Researcher: The target is a C1q domain-containing protein from Electrophorus, possibly just one domain of it: HWKRNELRNTKAEMKTLQNESIVAFSAALVQSHEQKFGPVSASIPLVYRHVFTNVGNAYDPNTGNFRAPVRGVYQFMMHNLASASAVHPVSTLLMKNGQQVLMSYGFQVGPHFVTSSNGASLQLEAGDVVCVQLWENSTVFDSMNHHNTFSGHLLFTL

The starting design is an 80-residue minibinder: MEKITLQELAAKILKDYDKMKGYKAEVEDEDGTIYTVEDVYVQDLGDDYAVTLILKEPKLLAFNVDEDGKISNKEEIDNN

How does it sit?

Modeller: The structures and effects here all come from computation, not from experiment. The binder lays its strands across a largely hydrophobic patch. Its Tyr41, Thr52, Ile54 and Leu60 gather around target Ile44, while its Gln43 and Leu45 meet target Val47. Binder Asp47 and Asp48 form salt bridges with target Arg49, and binder Asn64, Asn73 and Glu75 reach the target loop carrying Asn62, Thr63 and Asn65.

Researcher: What does the binder swap Ala62→Val do?

Modeller: The modelled interaction gets much stronger. Alanine has no steady contact from this strand position, whereas valine rests against target Pro45. Its extra methyl groups probably fill a gap, outweighing the loss of a hydrogen bond from binder Glu75 to target Asn65. This variant becomes the running best.

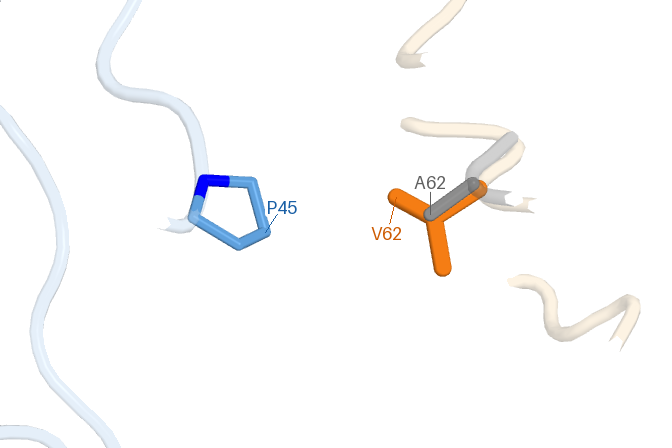
Ala62→Val beside target Pro45, with the old side chain gray, the new one orange and the target blue. Each close-up shows one of several predicted models, with close polar atoms joined by dashes; the text counts only contacts that most of the models share.

Researcher: And Tyr41→Glu?

Modeller: It gives a far poorer predicted binder. The tyrosine, on a strand, covers target Val40 and Ile44 and hydrogen-bonds to the backbone of target Gly38. The variant cannot be placed reliably, but a carboxylate is presumably a poor substitute for a ring on that nonpolar surface.

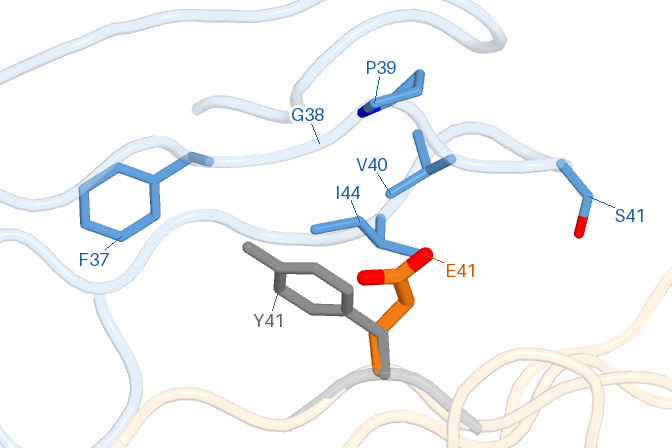
Tyr41→Glu laid onto the earlier pose, near target Gly38, Val40 and Ile44.

Researcher: What about Asn73→Ser, in a loop?

Modeller: The modelled interaction weakens. Asparagine leans on target Thr63, which serine only grazes, so the shorter side chain seems to lack the reach.

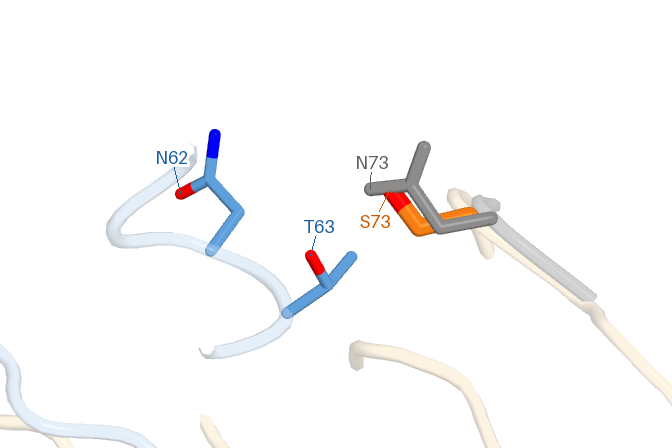
Asn73→Ser with target Asn62 and Thr63.

Researcher: How does Thr52→Glu fare?

Modeller: It is predicted to be very damaging. Threonine sits on a strand against target Ile44, and no dependable pose emerges with glutamate. A longer, charged side chain would probably have to shed water there with no partner to compensate.

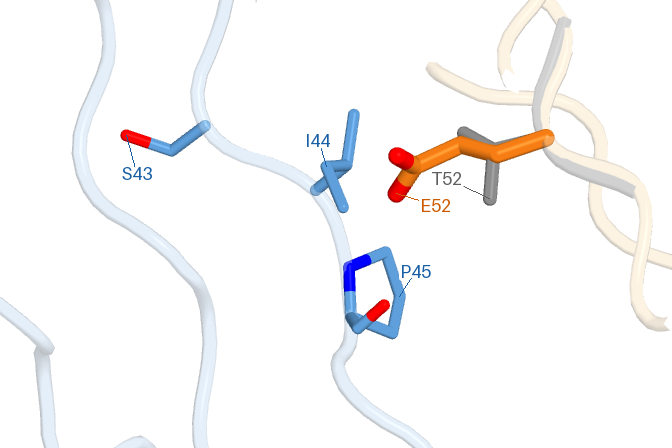
Thr52→Glu laid onto the earlier pose, near target Ile44 and Pro45.

Researcher: And Ile54→Ser, along the same strand?

Modeller: That variant is a much poorer predicted binder. Isoleucine nestles against target Ala42 and Ile44. The variant's placement is uncertain, but small, polar serine likely gives up that hydrophobic cover.

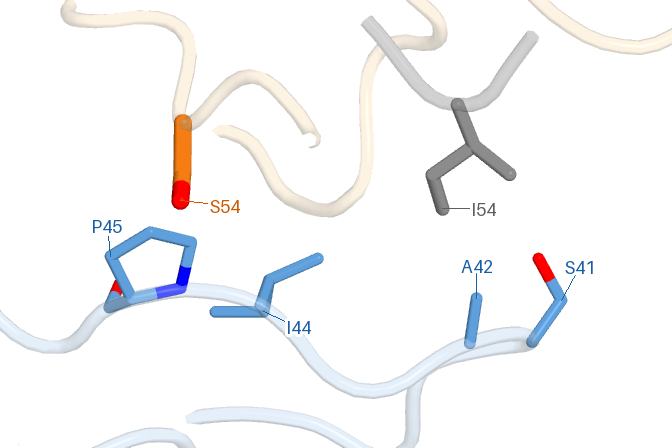
Ile54→Ser laid onto the earlier pose, near target Ala42 and Ile44.

Researcher: What happens with Thr33→Lys?

Modeller: It is predicted to be advantageous. Neither residue at this strand position touches the target steadily, so the contacts don't explain the gain. Lys33 joins Val62 in the running best.

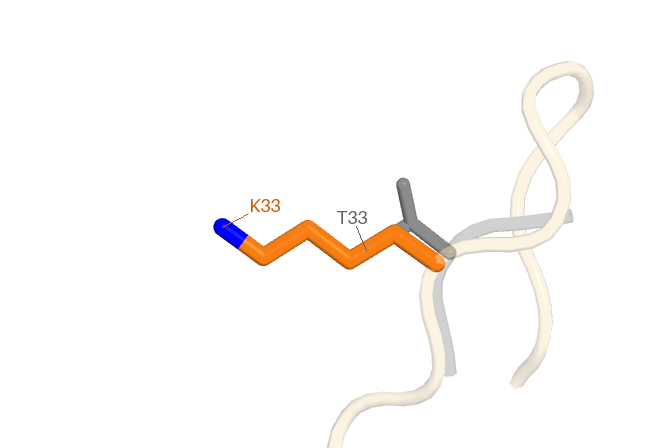
Thr33→Lys, with no target residue close enough to draw.

Researcher: And Tyr17→Glu?

Modeller: The modelled interaction gets much weaker. This loop position has no lasting target contact before or after. The ring may support the binder's own fold, but that is conjecture.

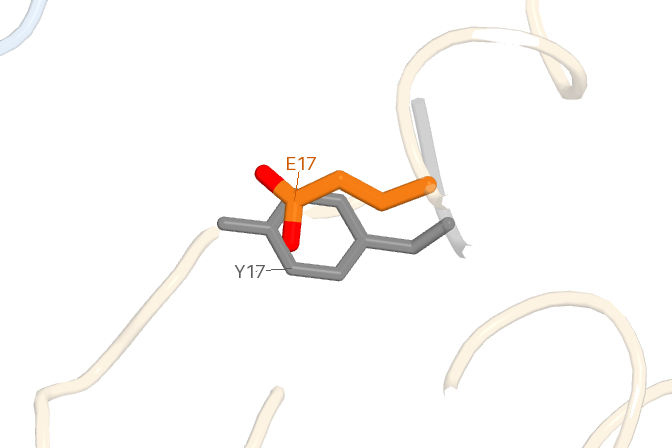
Tyr17→Glu, with no target residue in drawing range.

Researcher: What about Asp78→Gly?

Modeller: It makes a poorer predicted binder. The loop aspartate only brushes target Gly98, and glycine loses even that. So faint a contact explains little, though glycine might also loosen the loop.

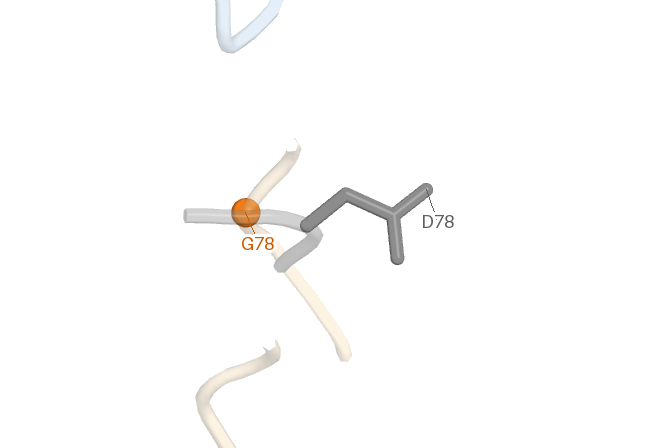
Asp78→Gly, with no target residue near enough to show.

Researcher: Does reversing a charge with Glu67→Lys matter?

Modeller: The modelled interaction stays about the same. Neither side chain engages the target from this loop, and the running best keeps Glu67.

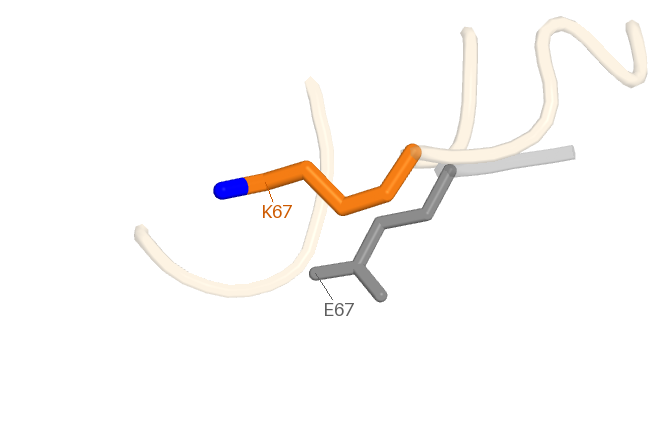
Glu67→Lys, with no target residue close enough to appear.

Researcher: And Asp44→Glu, on a strand?

Modeller: It is predicted to be tolerated, with no gain, and isn't carried forward. Aspartate skims target Gln35, and glutamate skims target His33 as well. Elsewhere, binder Leu45 gains contact with target Asn62, while binder Asp47 loses its salt bridge to target Arg49.

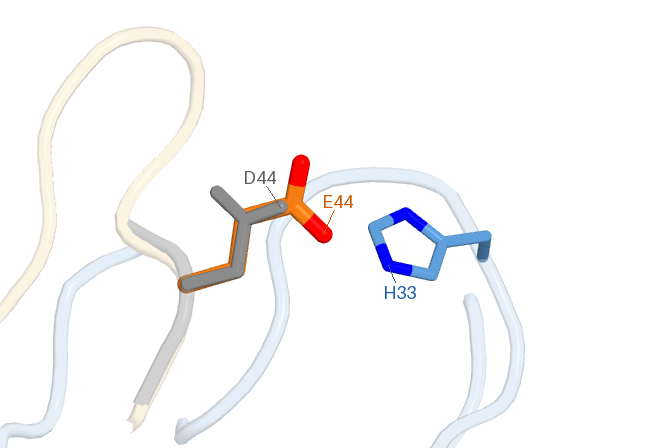
Asp44→Glu beside target His33.

Researcher: How does Asn73→Glu do?

Modeller: The modelled interaction gets weaker. Glutamate keeps asparagine's contact with target Thr63 but brings a negative charge near target Asp60. Together with the serine result, this suggests the position needs reach without an acidic tip.

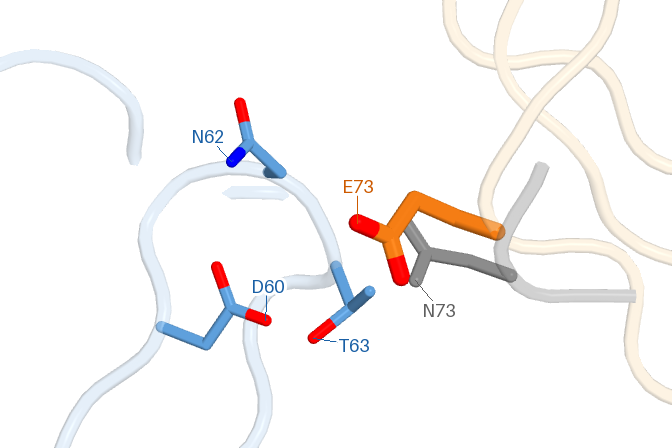
Asn73→Glu with target Asp60, Asn62 and Thr63.

Researcher: What about Asp47→Glu?

Modeller: Predicted binding is essentially unchanged, so Asp47 stays. Either acid can bridge from this loop to target Arg49, and the extra length apparently adds nothing.

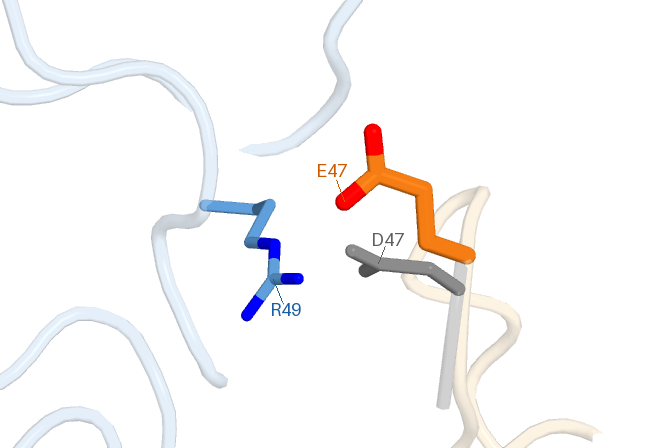
Asp47→Glu beside target Arg49.

Researcher: And Asp47→Met?

Modeller: It is predicted to be tolerated, leaving the running best as it is. Methionine loses the salt bridge to target Arg49 and finds no steady replacement. That bridge seems dispensable, perhaps because binder Asp48 can pair with the same arginine.

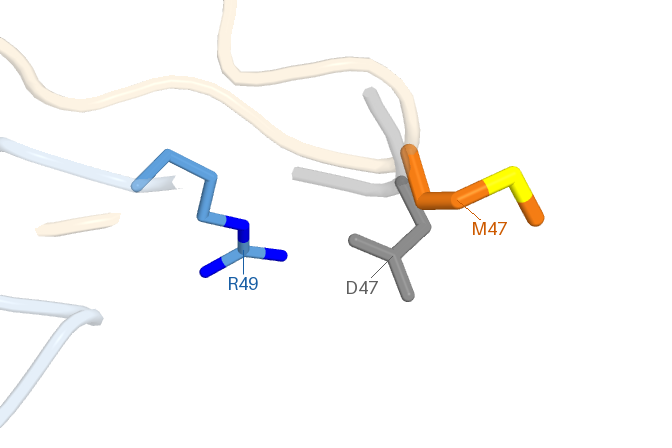
Asp47→Met beside target Arg49.

Researcher: What does Gln43→Ser do?

Modeller: The modelled interaction weakens sharply. Glutamine extends from its strand to lie against target Phe37 and Val47, hydrogen-bonding to the latter's backbone. The variant has no trustworthy pose, but serine is probably too short for either job.

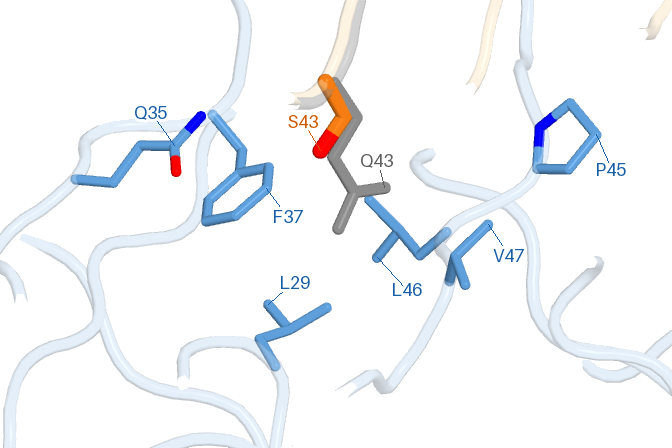
Gln43→Ser laid onto the earlier pose, near target Phe37 and Val47.

Researcher: How about Ala50→Ile?

Modeller: It yields a far poorer predicted binder. Alanine, on a strand, hardly reaches target Val47, while isoleucine presses against it. The added contact doesn't explain the loss, though a bulky, branched residue may crowd its neighbours.

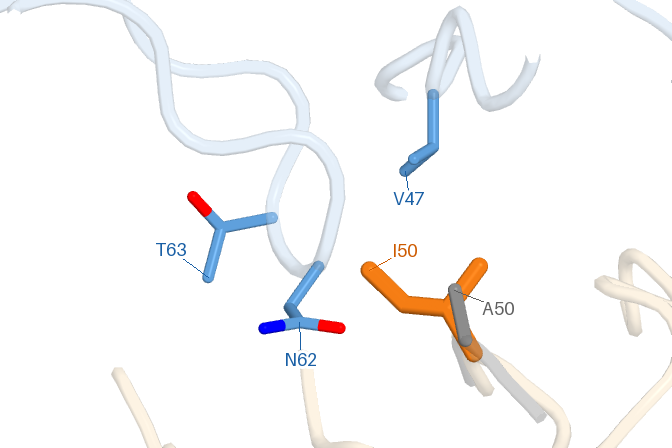
Ala50→Ile with target Val47, Asn62 and Thr63.

Researcher: And Asn64→Lys?

Modeller: That swap is predicted to be highly damaging. From its strand, asparagine rests on target Asn62 and hydrogen-bonds to its backbone. Lysine still bonds to that residue but puts a positive charge near target Arg49, so repulsion is a plausible cause.

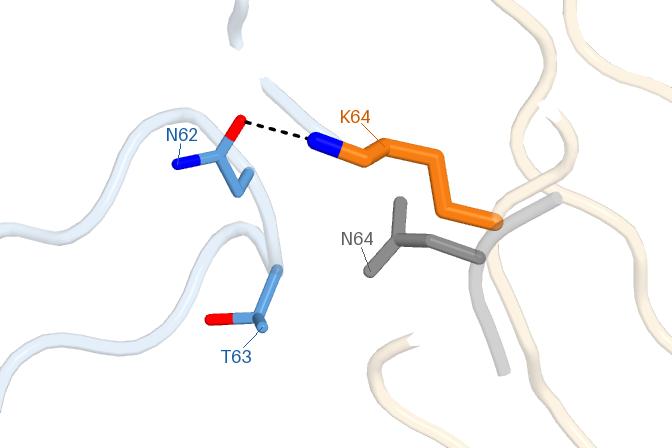
Asn64→Lys with target Asn62 and Thr63.

Researcher: What happens with Asp47→Gln?

Modeller: The modelled interaction holds level, and the swap isn't kept. Like methionine, glutamine drops the bridge to target Arg49 without making another steady contact, again suggesting that this charge contributes little.

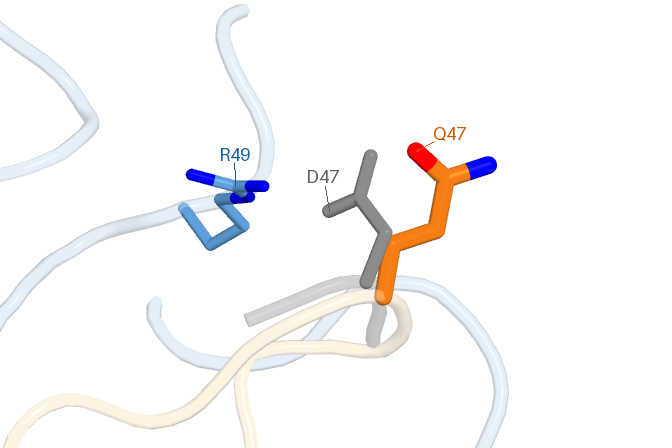
Asp47→Gln beside target Arg49.

Researcher: And Leu45→Gln, in that loop?

Modeller: The variant is a much poorer predicted binder. Leucine lies against target Val47 and Arg49. Glutamine keeps the arginine contact and adds a hydrogen bond to it, but loses the valine. Binder Tyr41 also gains contact with target Phe37, and the backbone of binder Asp44 bonds to target His33. These additions apparently cannot replace the hydrophobic packing.

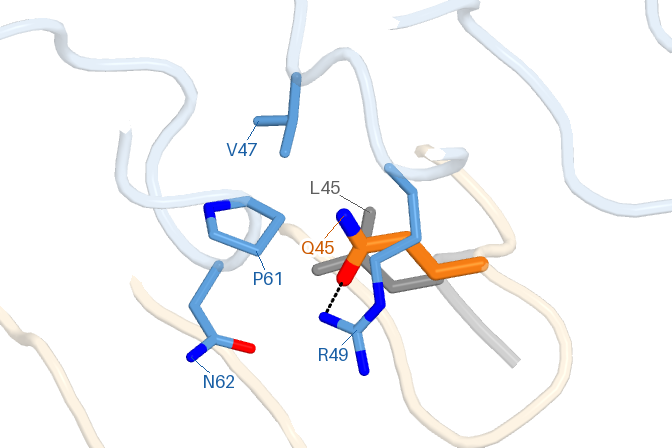
Leu45→Gln with target Val47 and Arg49.

Researcher: What about Pro58→Lys?

Modeller: The modelled interaction gets stronger. Proline makes no steady contact from this strand position, whereas lysine lies along target Ala42 and forms a salt bridge with target Glu136. Its hydrocarbon stem and charged tip may both help. Lys58 enters the running best.

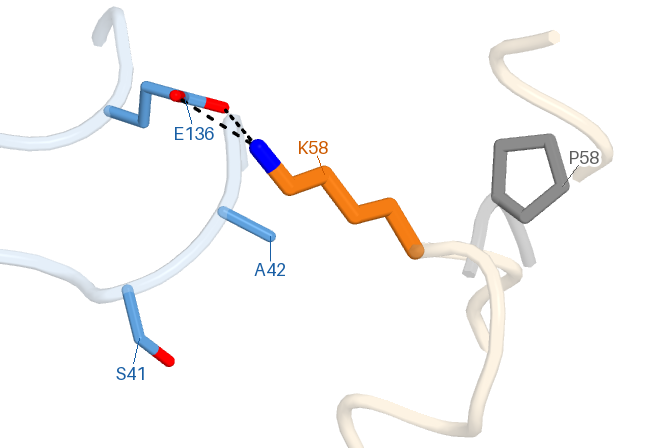
Pro58→Lys with target Ser41, Ala42 and Glu136.

Researcher: Which design comes out best overall?

Modeller: The one carrying Thr33→Lys, Pro58→Lys and Ala62→Val. It is a far better predicted binder than the start, with a confidently modelled interface. Its sequence is: MEKITLQELAAKILKDYDKMKGYKAEVEDEDGKIYTVEDVYVQDLGDDYAVTLILKEKKLLVFNVDEDGKISNKEEIDNN

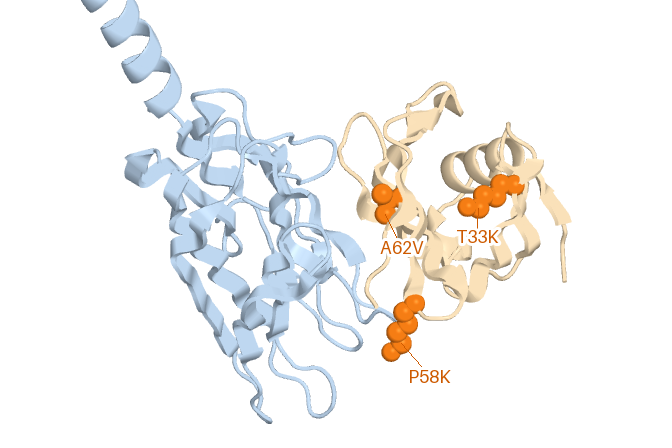
The whole final complex, with the target pale blue, the binder pale orange and the side chains that differ from the start as orange spheres.

Researcher: So what does this target want from a binder?

Modeller: The predictions favor close, uncharged cover over target Val40, Ala42, Ile44, Pro45 and Val47. On the binder, that means aromatic Tyr41, hydrophobic Leu45, Ile54 and Val62, and compact Thr52. They also favor neutral amides with enough reach: binder Gln43 and Asn64 bond to the target backbone, and binder Asn73 meets target Thr63. At the edge, binder Lys58 supplies a partner for target Glu136.

They disfavor acids at binder positions 41 and 52, serine at 43, 54 or 73, a polar replacement for Leu45 and bulk at Ala50. They also argue against placing like charges beside target Arg49 or Asp60. Contacts alone are an incomplete guide: binder Asp47 can lose its salt bridge at no predicted cost, while binder Tyr17, Lys33 and Asp78 are favored over the alternatives tried despite little or no contact with the target.